# Side-chain replacements in a nanobody against a DUF4367 domain

The target is a DUF4367 domain-containing protein from Alicyclobacillaceae.

Target sequence: MQMPKEWHEAEVPEGGKLLRKESYEYQTDKGDFDIEVFENMKGEFYAIAVPRDDERLVIYGSNVTTSRALALSVVMEKIERE

Starting nanobody, numbered sequentially along the chain: DVQLVESGGGLVQAGGSLGLSCAASGTISSLNAMGWYRQAPGKQREMVATSSSLGITDYADSAKGRFTISRDNAKNTVYLQMNSLKPEDTAVYYCNYQEVDDAGDFAAYWGQGTQVTVSS

Structure prediction before any mutation:
């Protein structure tokens, strides 16, 4: 078995999925949010933002994109519109 | 629909510099990302640098410290300054535009590509 050079080149057992996740704190005057961006091995991204310490339990999601910057921008824009 | 006009590219010696430009026209969403991907012979297309309409940028590890993406939102134009070029930067560079429209639908558009060749 050859070691992968990049994470998206890793061999994944049949039926499995490998995702890379990056986490961000988004601090605003209206409140703080935890944002997670998921990347699959095809280079597609999806972001989820949740309020930190907010009893409303509102969850914001991006669409699947091929740009991490766009996925982040989508959830940040949804937060600003609320 | 979105149309992309790329300019720049060409042949340069190792250690040299090139600038790329890409202008988007048509129906442009206020929430979009633009940037460049590249593809060398026998390799998969890879992200080089992107910039969202909100100013969030991404760089591939191979580009950090050498390439700078910048953006003019008024002109819907993105620029890539490539410095300290190496032969391994030789590839076709493709402009990419992605957006999420008001209905939440994703769309992506690609330029025709411009050749960048770095000789040793």
């Amino acid at each position: 078995m050859q070691m992968p050079k990049e994470w998206h080149e890793a061999e994944v057992p049949e039926g499995g999925k490998l995702l890379r996740k990056e986490s961000y704190e988004y601090q605003t005057d209206k409140g703080d949010f935890d944002i997670e961006v998921f990347e699959n091995m095809k280079g597609e991204f999806y972001a989820i933002a949740v309020p930190r310490d907010d009893e409303r339990l509102v969850i914001y999601g991006s669409n699947v994109t091929t740009s991490r910057a766009l996925a982040l921008s989508v959830v940040m824009e949804k937060i600003e519109r609320e | 629909d979105v149309q992309l006009v790329e300019s720049g590219g060409g042949l340069v010696q190792a250690g040299g510099s090139l600038g790329l430009s890409c202008a988007a026209s048509g129906t442009i969403s206020s929430l979009n990302a633009m940037g460049w991907y590249r593809q060398a012979p026998g390799k998969q297309r890879e992200m080089v640098a992107t910039s969202s309409s909100l100013g969030i940028t991404d760089y591939a590890d191979s580009a950090k410290g050498r390439f700078t993406i910048s953006r003019d939102n008024a002109k819907n134009t993105v620029y890539l300054q490539m410095n300290s070029l190496k032969p391994e930067d030789t590839a076709v560079y493709y402009c990419n535009y992605q957006e999420v429209d008001d209905a939440g639908d994703f769309a992506a558009y690609w330029g025709q590509g411009t050749q960048v060749t770095v000789s040793s």

All structures and outcomes described here come from computational prediction, and real binding may differ.

## The binding loops along the target helix

The first variant has tyrosine in place of Ala33 in CDR1 and alanine in place of Leu54 in CDR2. The original residues rest on target Leu70 and Ser73, respectively. Predicted binding is reduced, and the nanobody cannot be placed reliably. Crowding at position 33 or lost packing at 54 could be responsible.

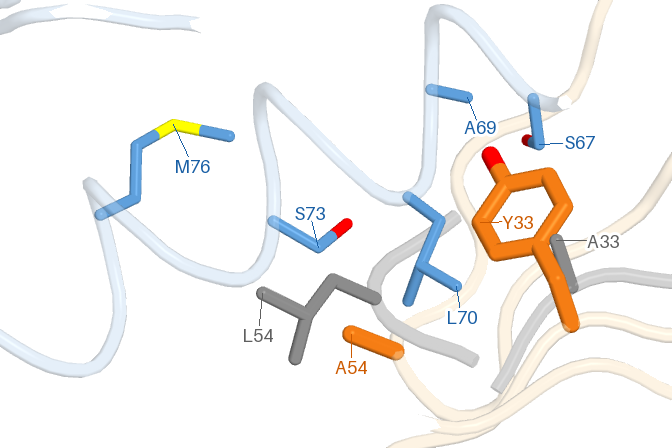
Tyrosine in place of Ala33 and alanine in place of Leu54 near target Leu70 and Ser73, with old side chains gray, new ones orange and target residues blue. Each close-up shows one of several predicted models, with close polar atoms joined by dashes; only those that persist from model to model count as bonds in the text.

The next has phenylalanine in place of Leu31, asparagine in place of Leu54 and serine in place of Phe106. Leu31 in CDR1 covers target Ser73, Val74 and Glu77, Leu54 meets target Ser73, and Phe106 in CDR3 lies on target Thr65 and Leu70. Predicted binding is reduced, with no dependable pose. Exchanging two nonpolar side chains for small polar ones plausibly costs buried surface, although the bulkier residue at 31 may also matter.

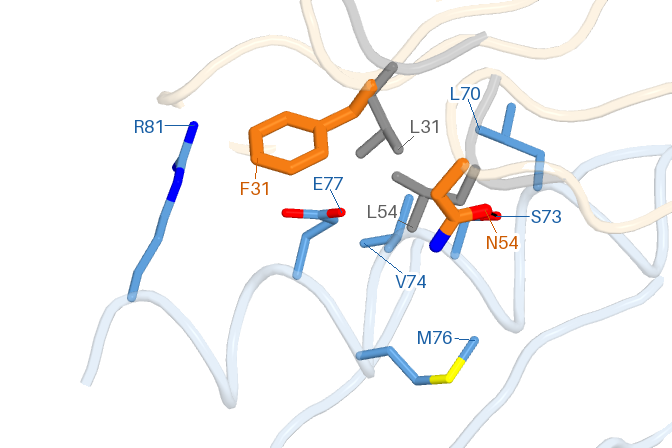
Phenylalanine in place of Leu31 and asparagine in place of Leu54, near target Ser73, Val74 and Glu77.

Within CDR3, a variant combines tyrosine in place of Glu99, alanine in place of Val100 and isoleucine in place of Phe106. Glu99 only grazes target Leu70, Val100 contacts target Asn63, Leu70 and Val74, and Phe106 contacts target Thr65 and Leu70. Predicted binding is essentially unchanged, so the starting design remains the running best.

Tyr99 stays peripheral, Ala100 just reaches target Leu70 and Val74, and Ile106 retains only target Thr65. Binder Tyr37 and Gln98 gain hydrogen bonds to target Thr66 and Thr65, respectively, while Gln98 loses its bond to the target Ser67 backbone. The new bonds may offset the thinner packing.

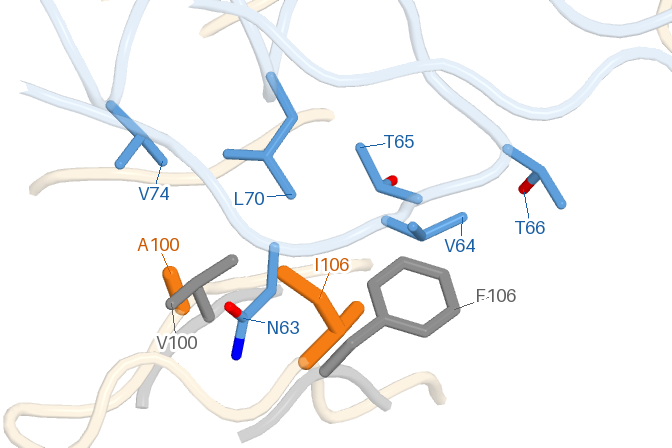
Isoleucine in place of Phe106 and alanine in place of Val100, near target Asn63, Thr65, Leu70 and Val74.

## CDR2 and the neighbouring loops

Ile56 in CDR2 sits against target Ala69, Leu72 and Met76, while the backbone of Gly104 in CDR3 hydrogen-bonds to target Asn63. With threonine in place of Ile56 and valine in place of Gly104, predicted binding is reduced and the pose is uncertain. Threonine may suit the nonpolar patch poorly, and valine may restrict a backbone shape that glycine allows.

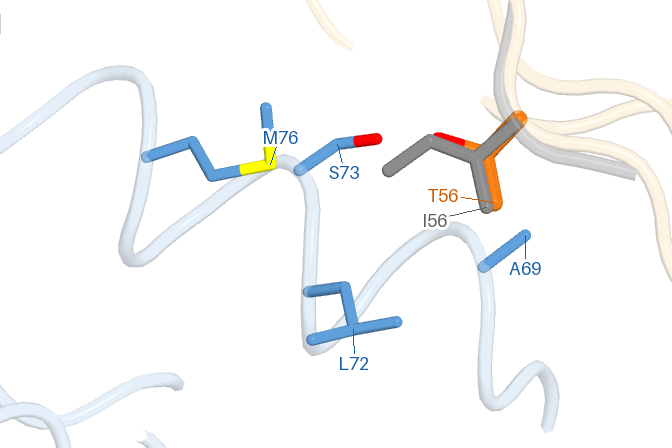
Threonine in place of Ile56, overlaid on the earlier pose, near target Ala69, Leu72 and Met76.

Another variant has aspartate in place of Ser52 and glutamine in place of Phe106. Ser52 in CDR2 touches target Ala69 and hydrogen-bonds to target Ser73, and Phe106 covers target Thr65 and Leu70. The pair reduces predicted binding and yields no clear arrangement. Burying a charge and giving up a nonpolar ring are both possible causes.

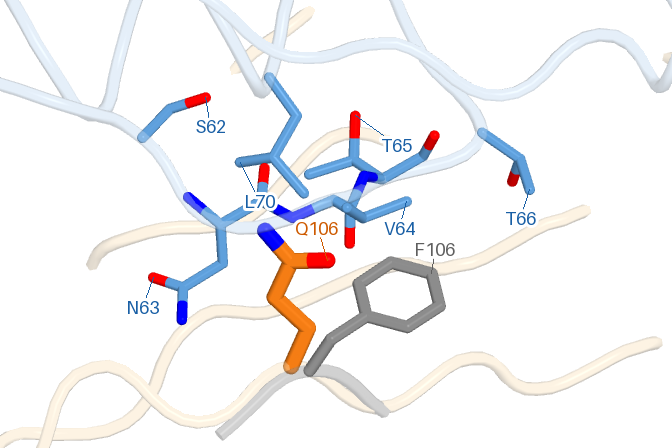
Glutamine in place of Phe106, overlaid on the earlier pose, near target Thr65 and Leu70.

Threonine in place of Ile56 is then tested alone, against the same target Ala69, Leu72 and Met76. Predicted binding is reduced, again without a settled pose, so this replacement is harmful by itself. Threonine keeps isoleucine's branching but is shorter and carries a hydroxyl, which suggests that the patch needs nonpolar bulk.

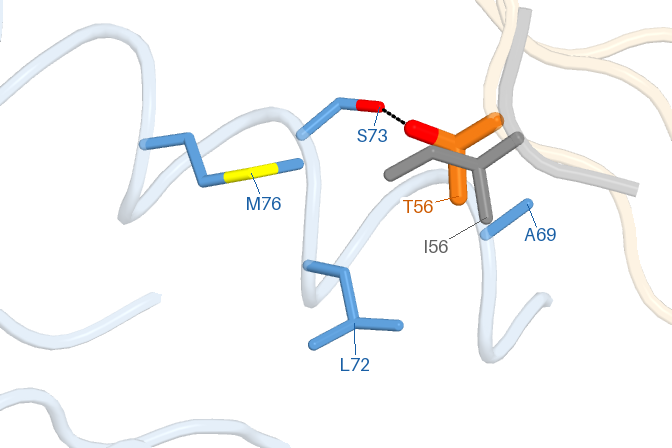
Threonine in place of Ile56, beside target Ala69, Leu72 and Met76.

Next come asparagine in place of Ser52, leucine in place of Asp58 and aspartate in place of Glu99. Ser52 contacts target Ala69 and Ser73, and Glu99 skims target Leu70. Asp58 in CDR2 forms a salt bridge with target Arg68 and a hydrogen bond to the target Ala69 backbone. Predicted binding is reduced, and the placement is unreliable. Leucine can make neither of aspartate's polar interactions, a likely cost that cannot be separated from the other replacements.

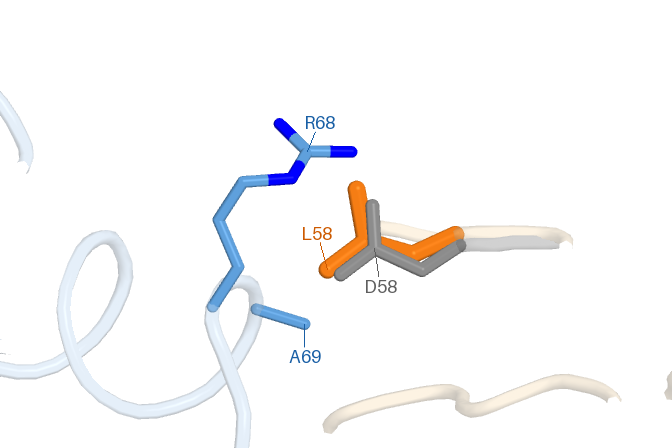
Leucine in place of Asp58, overlaid on the earlier pose, beside target Arg68 and Ala69.

Arginine in place of Ser52 changes only the residue lying against target Ala69 and Ser73. It reduces predicted binding and leaves the pose unresolved. Every residue tried here is larger than serine, so limited room beside the helix is a reasonable inference.

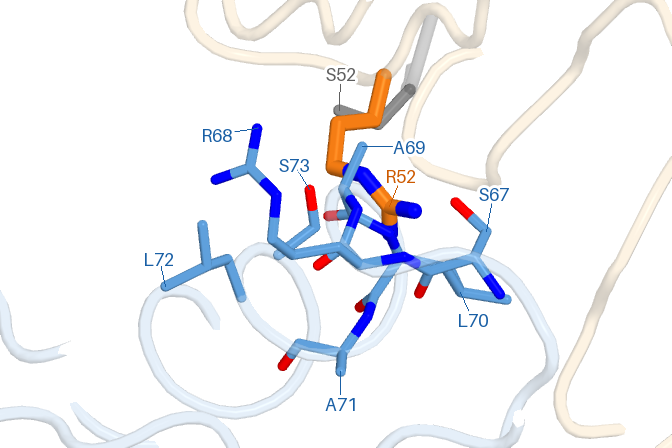
Arginine in place of Ser52, overlaid on the earlier pose, near target Ala69 and Ser73.

Asn32 in CDR1 and Glu99 in CDR3 each make only glancing contact with target Leu70. For isoleucine in place of Asn32 together with phenylalanine in place of Glu99, predicted binding is reduced and no convincing complex emerges. Such marginal contacts do not explain the result.

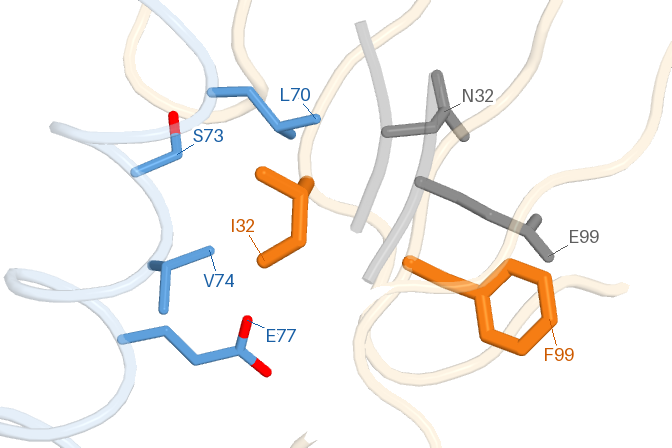
Isoleucine in place of Asn32 and phenylalanine in place of Glu99, near target Leu70.

## The target loop and the start of the helix

The following variant has isoleucine in place of Thr57, glutamate in place of Asp58 and tyrosine in place of Phe106. Thr57 scarcely reaches target Arg68, Asp58 pairs with that arginine and bonds to the target Ala69 backbone, and Phe106 lies on target Thr65 and Leu70. Predicted binding is improved, and all three replacements enter the running best.

Ile57 makes no consistent contact, and Glu58 keeps the salt bridge but not the backbone bond. Tyr106 preserves the ring's packing, extends it to target Asn63 and hydrogen-bonds to the target Thr66 backbone, while binder Val100 loses contact with target Leu70. Tyrosine's added hydroxyl is an attractive explanation, but the variant does not isolate it.

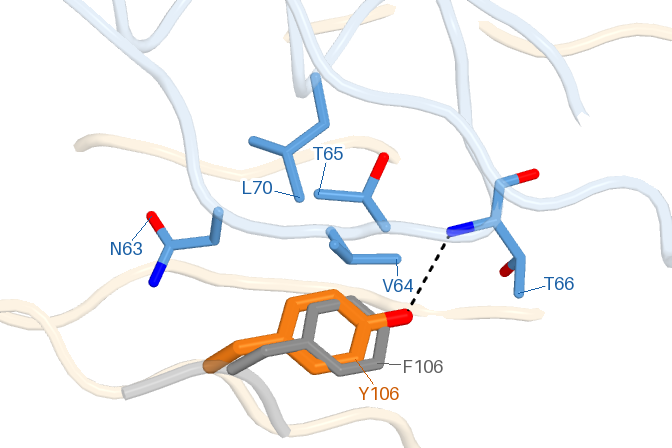
Tyrosine in place of Phe106, among target Asn63, Thr65, Thr66 and Leu70.

In this running best, Ile56 contacts target Ala69 and Leu72, and Glu58 pairs with target Arg68. Methionine in place of Ile56 and glutamine in place of Glu58 together reduce predicted binding sharply, with no trustworthy pose. Neutral glutamine cannot form the salt bridge, and flexible methionine may fit the helix less snugly.

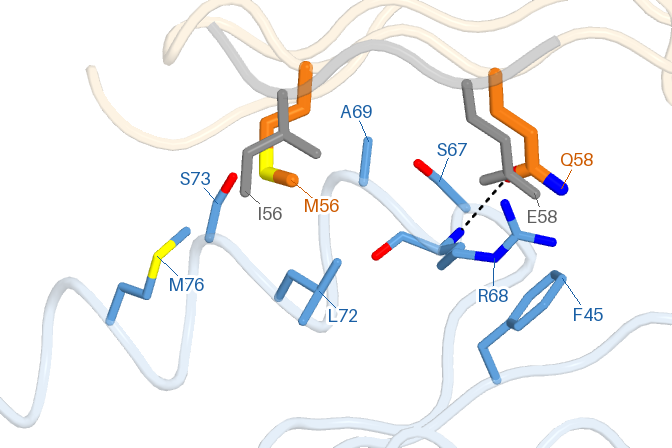
Methionine in place of Ile56 and glutamine in place of Glu58, near target Arg68, Ala69 and Leu72.

A further variant has valine in place of Leu31, tyrosine in place of Gln98 and asparagine in place of Gly104. Leu31 covers target Ser73, Val74 and Glu77, Gln98 in CDR3 hydrogen-bonds to target Thr66 and Ser67, and Gly104 bonds to target Asn63. Predicted binding is greatly reduced, and the nanobody has no clear position. A bulky ring at 98 could disrupt the bonds to the loop, though either other replacement may contribute.

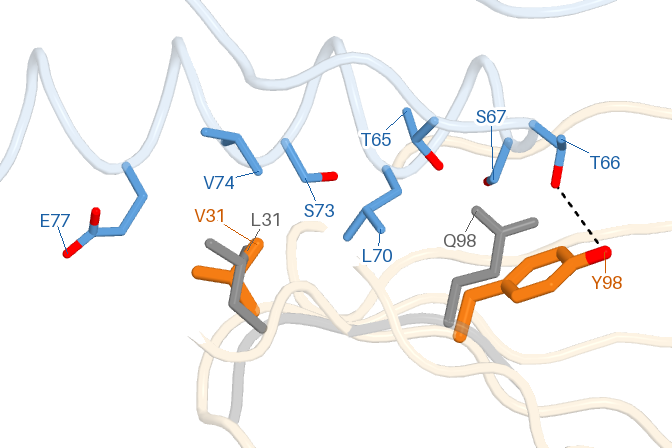
Valine in place of Leu31 and tyrosine in place of Gln98, near target Thr66, Ser67, Ser73 and Val74.

Serine in place of Asn32, isoleucine in place of Ala33 and phenylalanine in place of Tyr106 are tested together. All three existing residues touch target Leu70, Asn32 only faintly, and Tyr106 also engages target Asn63, Thr65 and Thr66. Predicted binding is much reduced, and the pose is in doubt. Phenylalanine lacks the hydroxyl but is accommodated in the starting design, so crowding at 33 may also be involved.

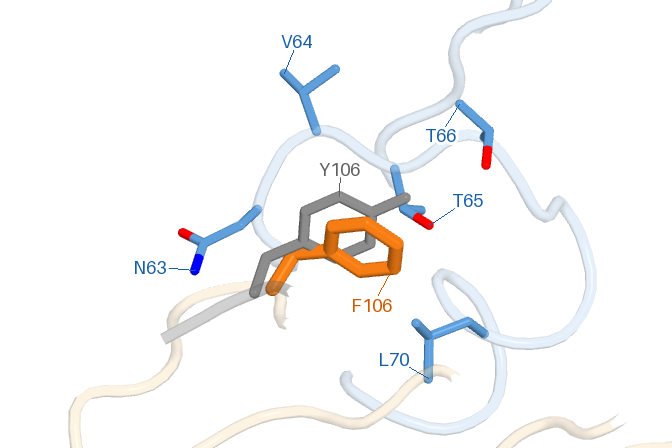
Phenylalanine in place of Tyr106, near target Asn63, Thr65, Thr66 and Leu70.

Serine in place of Ile56 alters only the side chain facing target Ala69 and Leu72. Predicted binding is strongly reduced, with no reliable placement. Like threonine, serine is probably too small and polar to cover this surface.

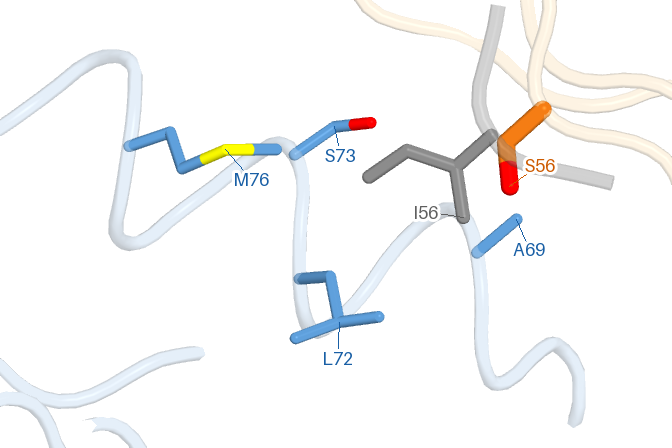
Serine in place of Ile56, beside target Ala69 and Leu72.

Gln98 hydrogen-bonds to the backbone of target Thr66 and Ser67 and to the side chain of target Thr66. Glutamate in place of Gln98 improves predicted binding and is carried into the running best.

Glu98 keeps those bonds, adds one to the target Ser67 side chain and packs against target Leu70 as well as Thr66. Nearby, binder Tyr37 and Thr50 gain packing on target Thr66 and Ser67, respectively, and binder Tyr106 gains a bond to the target Thr66 side chain. A carboxylate accepts hydrogen bonds through both oxygens, which probably suits the backbone amides and hydroxyls clustered just before the helix.

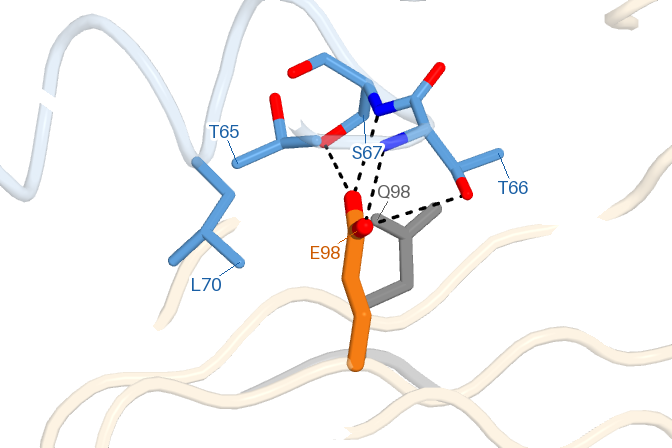
Glutamate in place of Gln98, beside target Thr66, Ser67 and Leu70.

## The face of the helix

Threonine in place of Ile56 is now tested with Glu98 present, where the isoleucine still rests on target Ala69 and Leu72. Predicted binding is greatly reduced, and the complex is poorly defined. The added bonds at the target loop apparently cannot make up for a poorer fit on the helix.

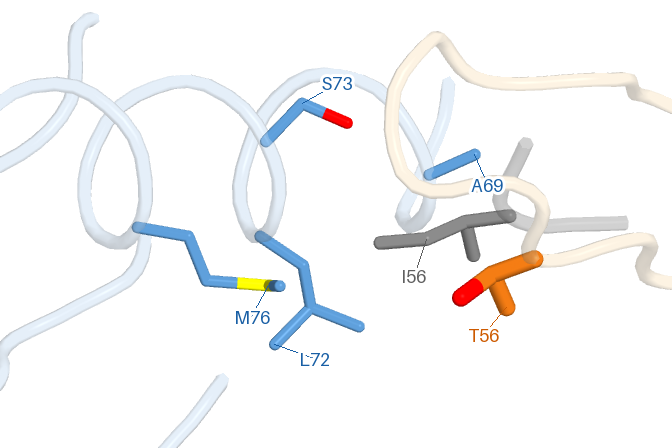
Threonine in place of Ile56, overlaid on the earlier pose, near target Ala69 and Leu72.

The next variant has phenylalanine in place of Leu54, which touches target Ser73, and glutamine in place of Glu99, which brushes target Leu70. Predicted binding is improved, and both join the running best. Phe54 keeps target Ser73 and extends to target Met76 and Glu77, whereas Gln99 remains marginal. The ring's wider coverage is the likelier cause, although removing the charge at 99 may also help.

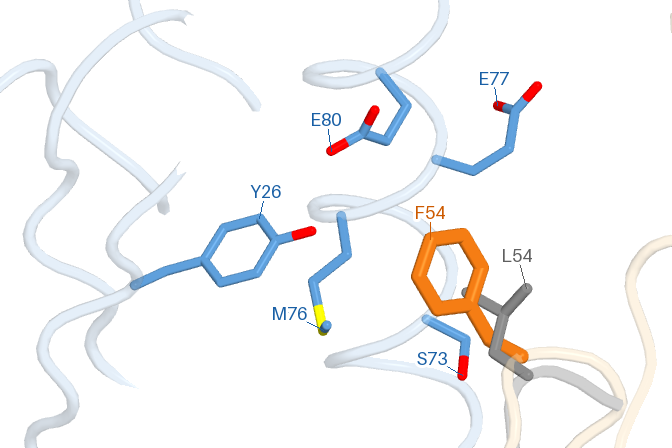
Phenylalanine in place of Leu54, beside target Ser73, Met76 and Glu77.

Another combines asparagine in place of Leu31, valine in place of Ile56 and leucine in place of Gly104. Leu31 now spans target Leu70, Ser73, Val74 and Glu77, Ile56 meets target Ala69 and Leu72, and Gly104 bonds to target Asn63. Predicted binding is sharply reduced, and no credible pose is found. Less nonpolar contact with the helix and strain in CDR3 are both plausible.

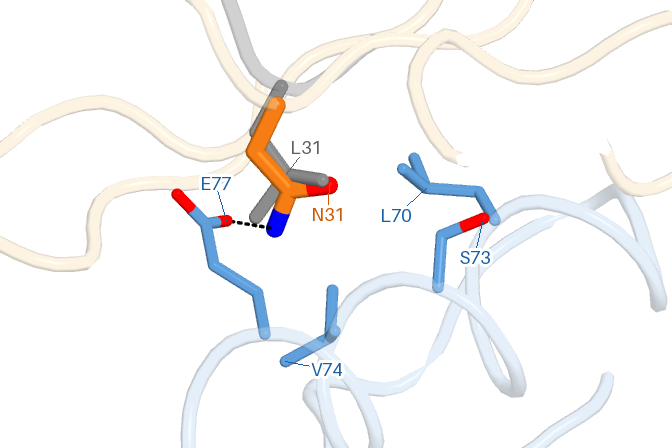
Asparagine in place of Leu31, near target Leu70, Ser73, Val74 and Glu77.

Aspartate in place of Asn32 is paired with tyrosine in place of Ile56. Asn32 lightly touches target Leu70, and Ile56 lies on target Ala69 and Leu72. Predicted binding is greatly reduced. Asp32 remains peripheral, while Tyr56 keeps target Ala69 but loses Leu72. Position 56 therefore seems to need the right shape as well as bulk, though the new charge at 32 may share responsibility.

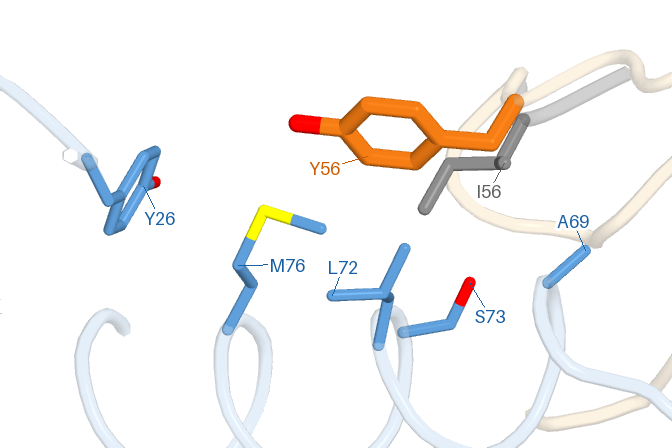
Tyrosine in place of Ile56, near target Ala69, Leu72 and Met76.

## The interface as a whole

The best design overall carries Phe54, Ile57, Glu58, Glu98, Gln99 and Tyr106. Its predicted binding is greatly improved over the start, and its modelled interface is moderately certain.

Final nanobody sequence: DVQLVESGGGLVQAGGSLGLSCAASGTISSLNAMGWYRQAPGKQREMVATSSSFGIIEYADSAKGRFTISRDNAKNTVYLQMNSLKPEDTAVYYCNYEQVDDAGDYAAYWGQGTQVTVSS

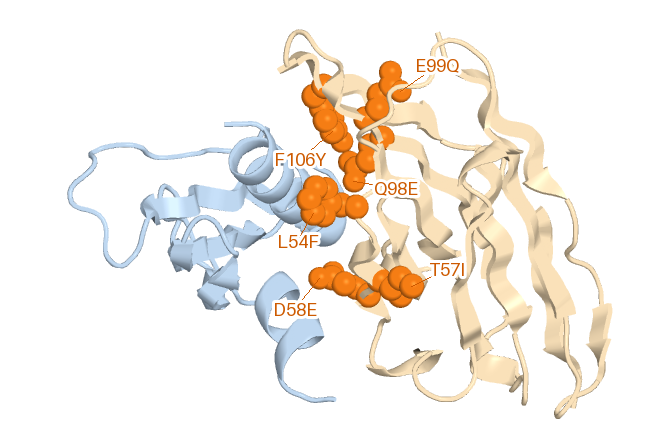
The final complex, with the target pale blue, the binder pale orange and the side chains that differ from the start as orange spheres.

Along the target helix, the predictions favor well-fitted nonpolar side chains: binder Ile56 against target Ala69 and Leu72, binder Leu31 across target Leu70, Ser73, Val74 and Glu77, and probably an aromatic ring at binder position 54 reaching target Met76. Small residues appear to suit binder positions 52 and 33, facing target Ser73 and Leu70.

At the target loop, they favor hydrogen bonding, most clearly from binder Glu98 to target Thr66 and Ser67. Binder Tyr106 adds both packing and bonds there, and an acidic residue at binder position 58 complements target Arg68.

The clearest replacements to avoid are small polar residues at binder position 56 and arginine at 52. Enlarging Ala33, neutralizing position 58, and replacing Leu31 or Gly104 also accompany reduced predicted binding, but only in combinations, so those cautions are less firm.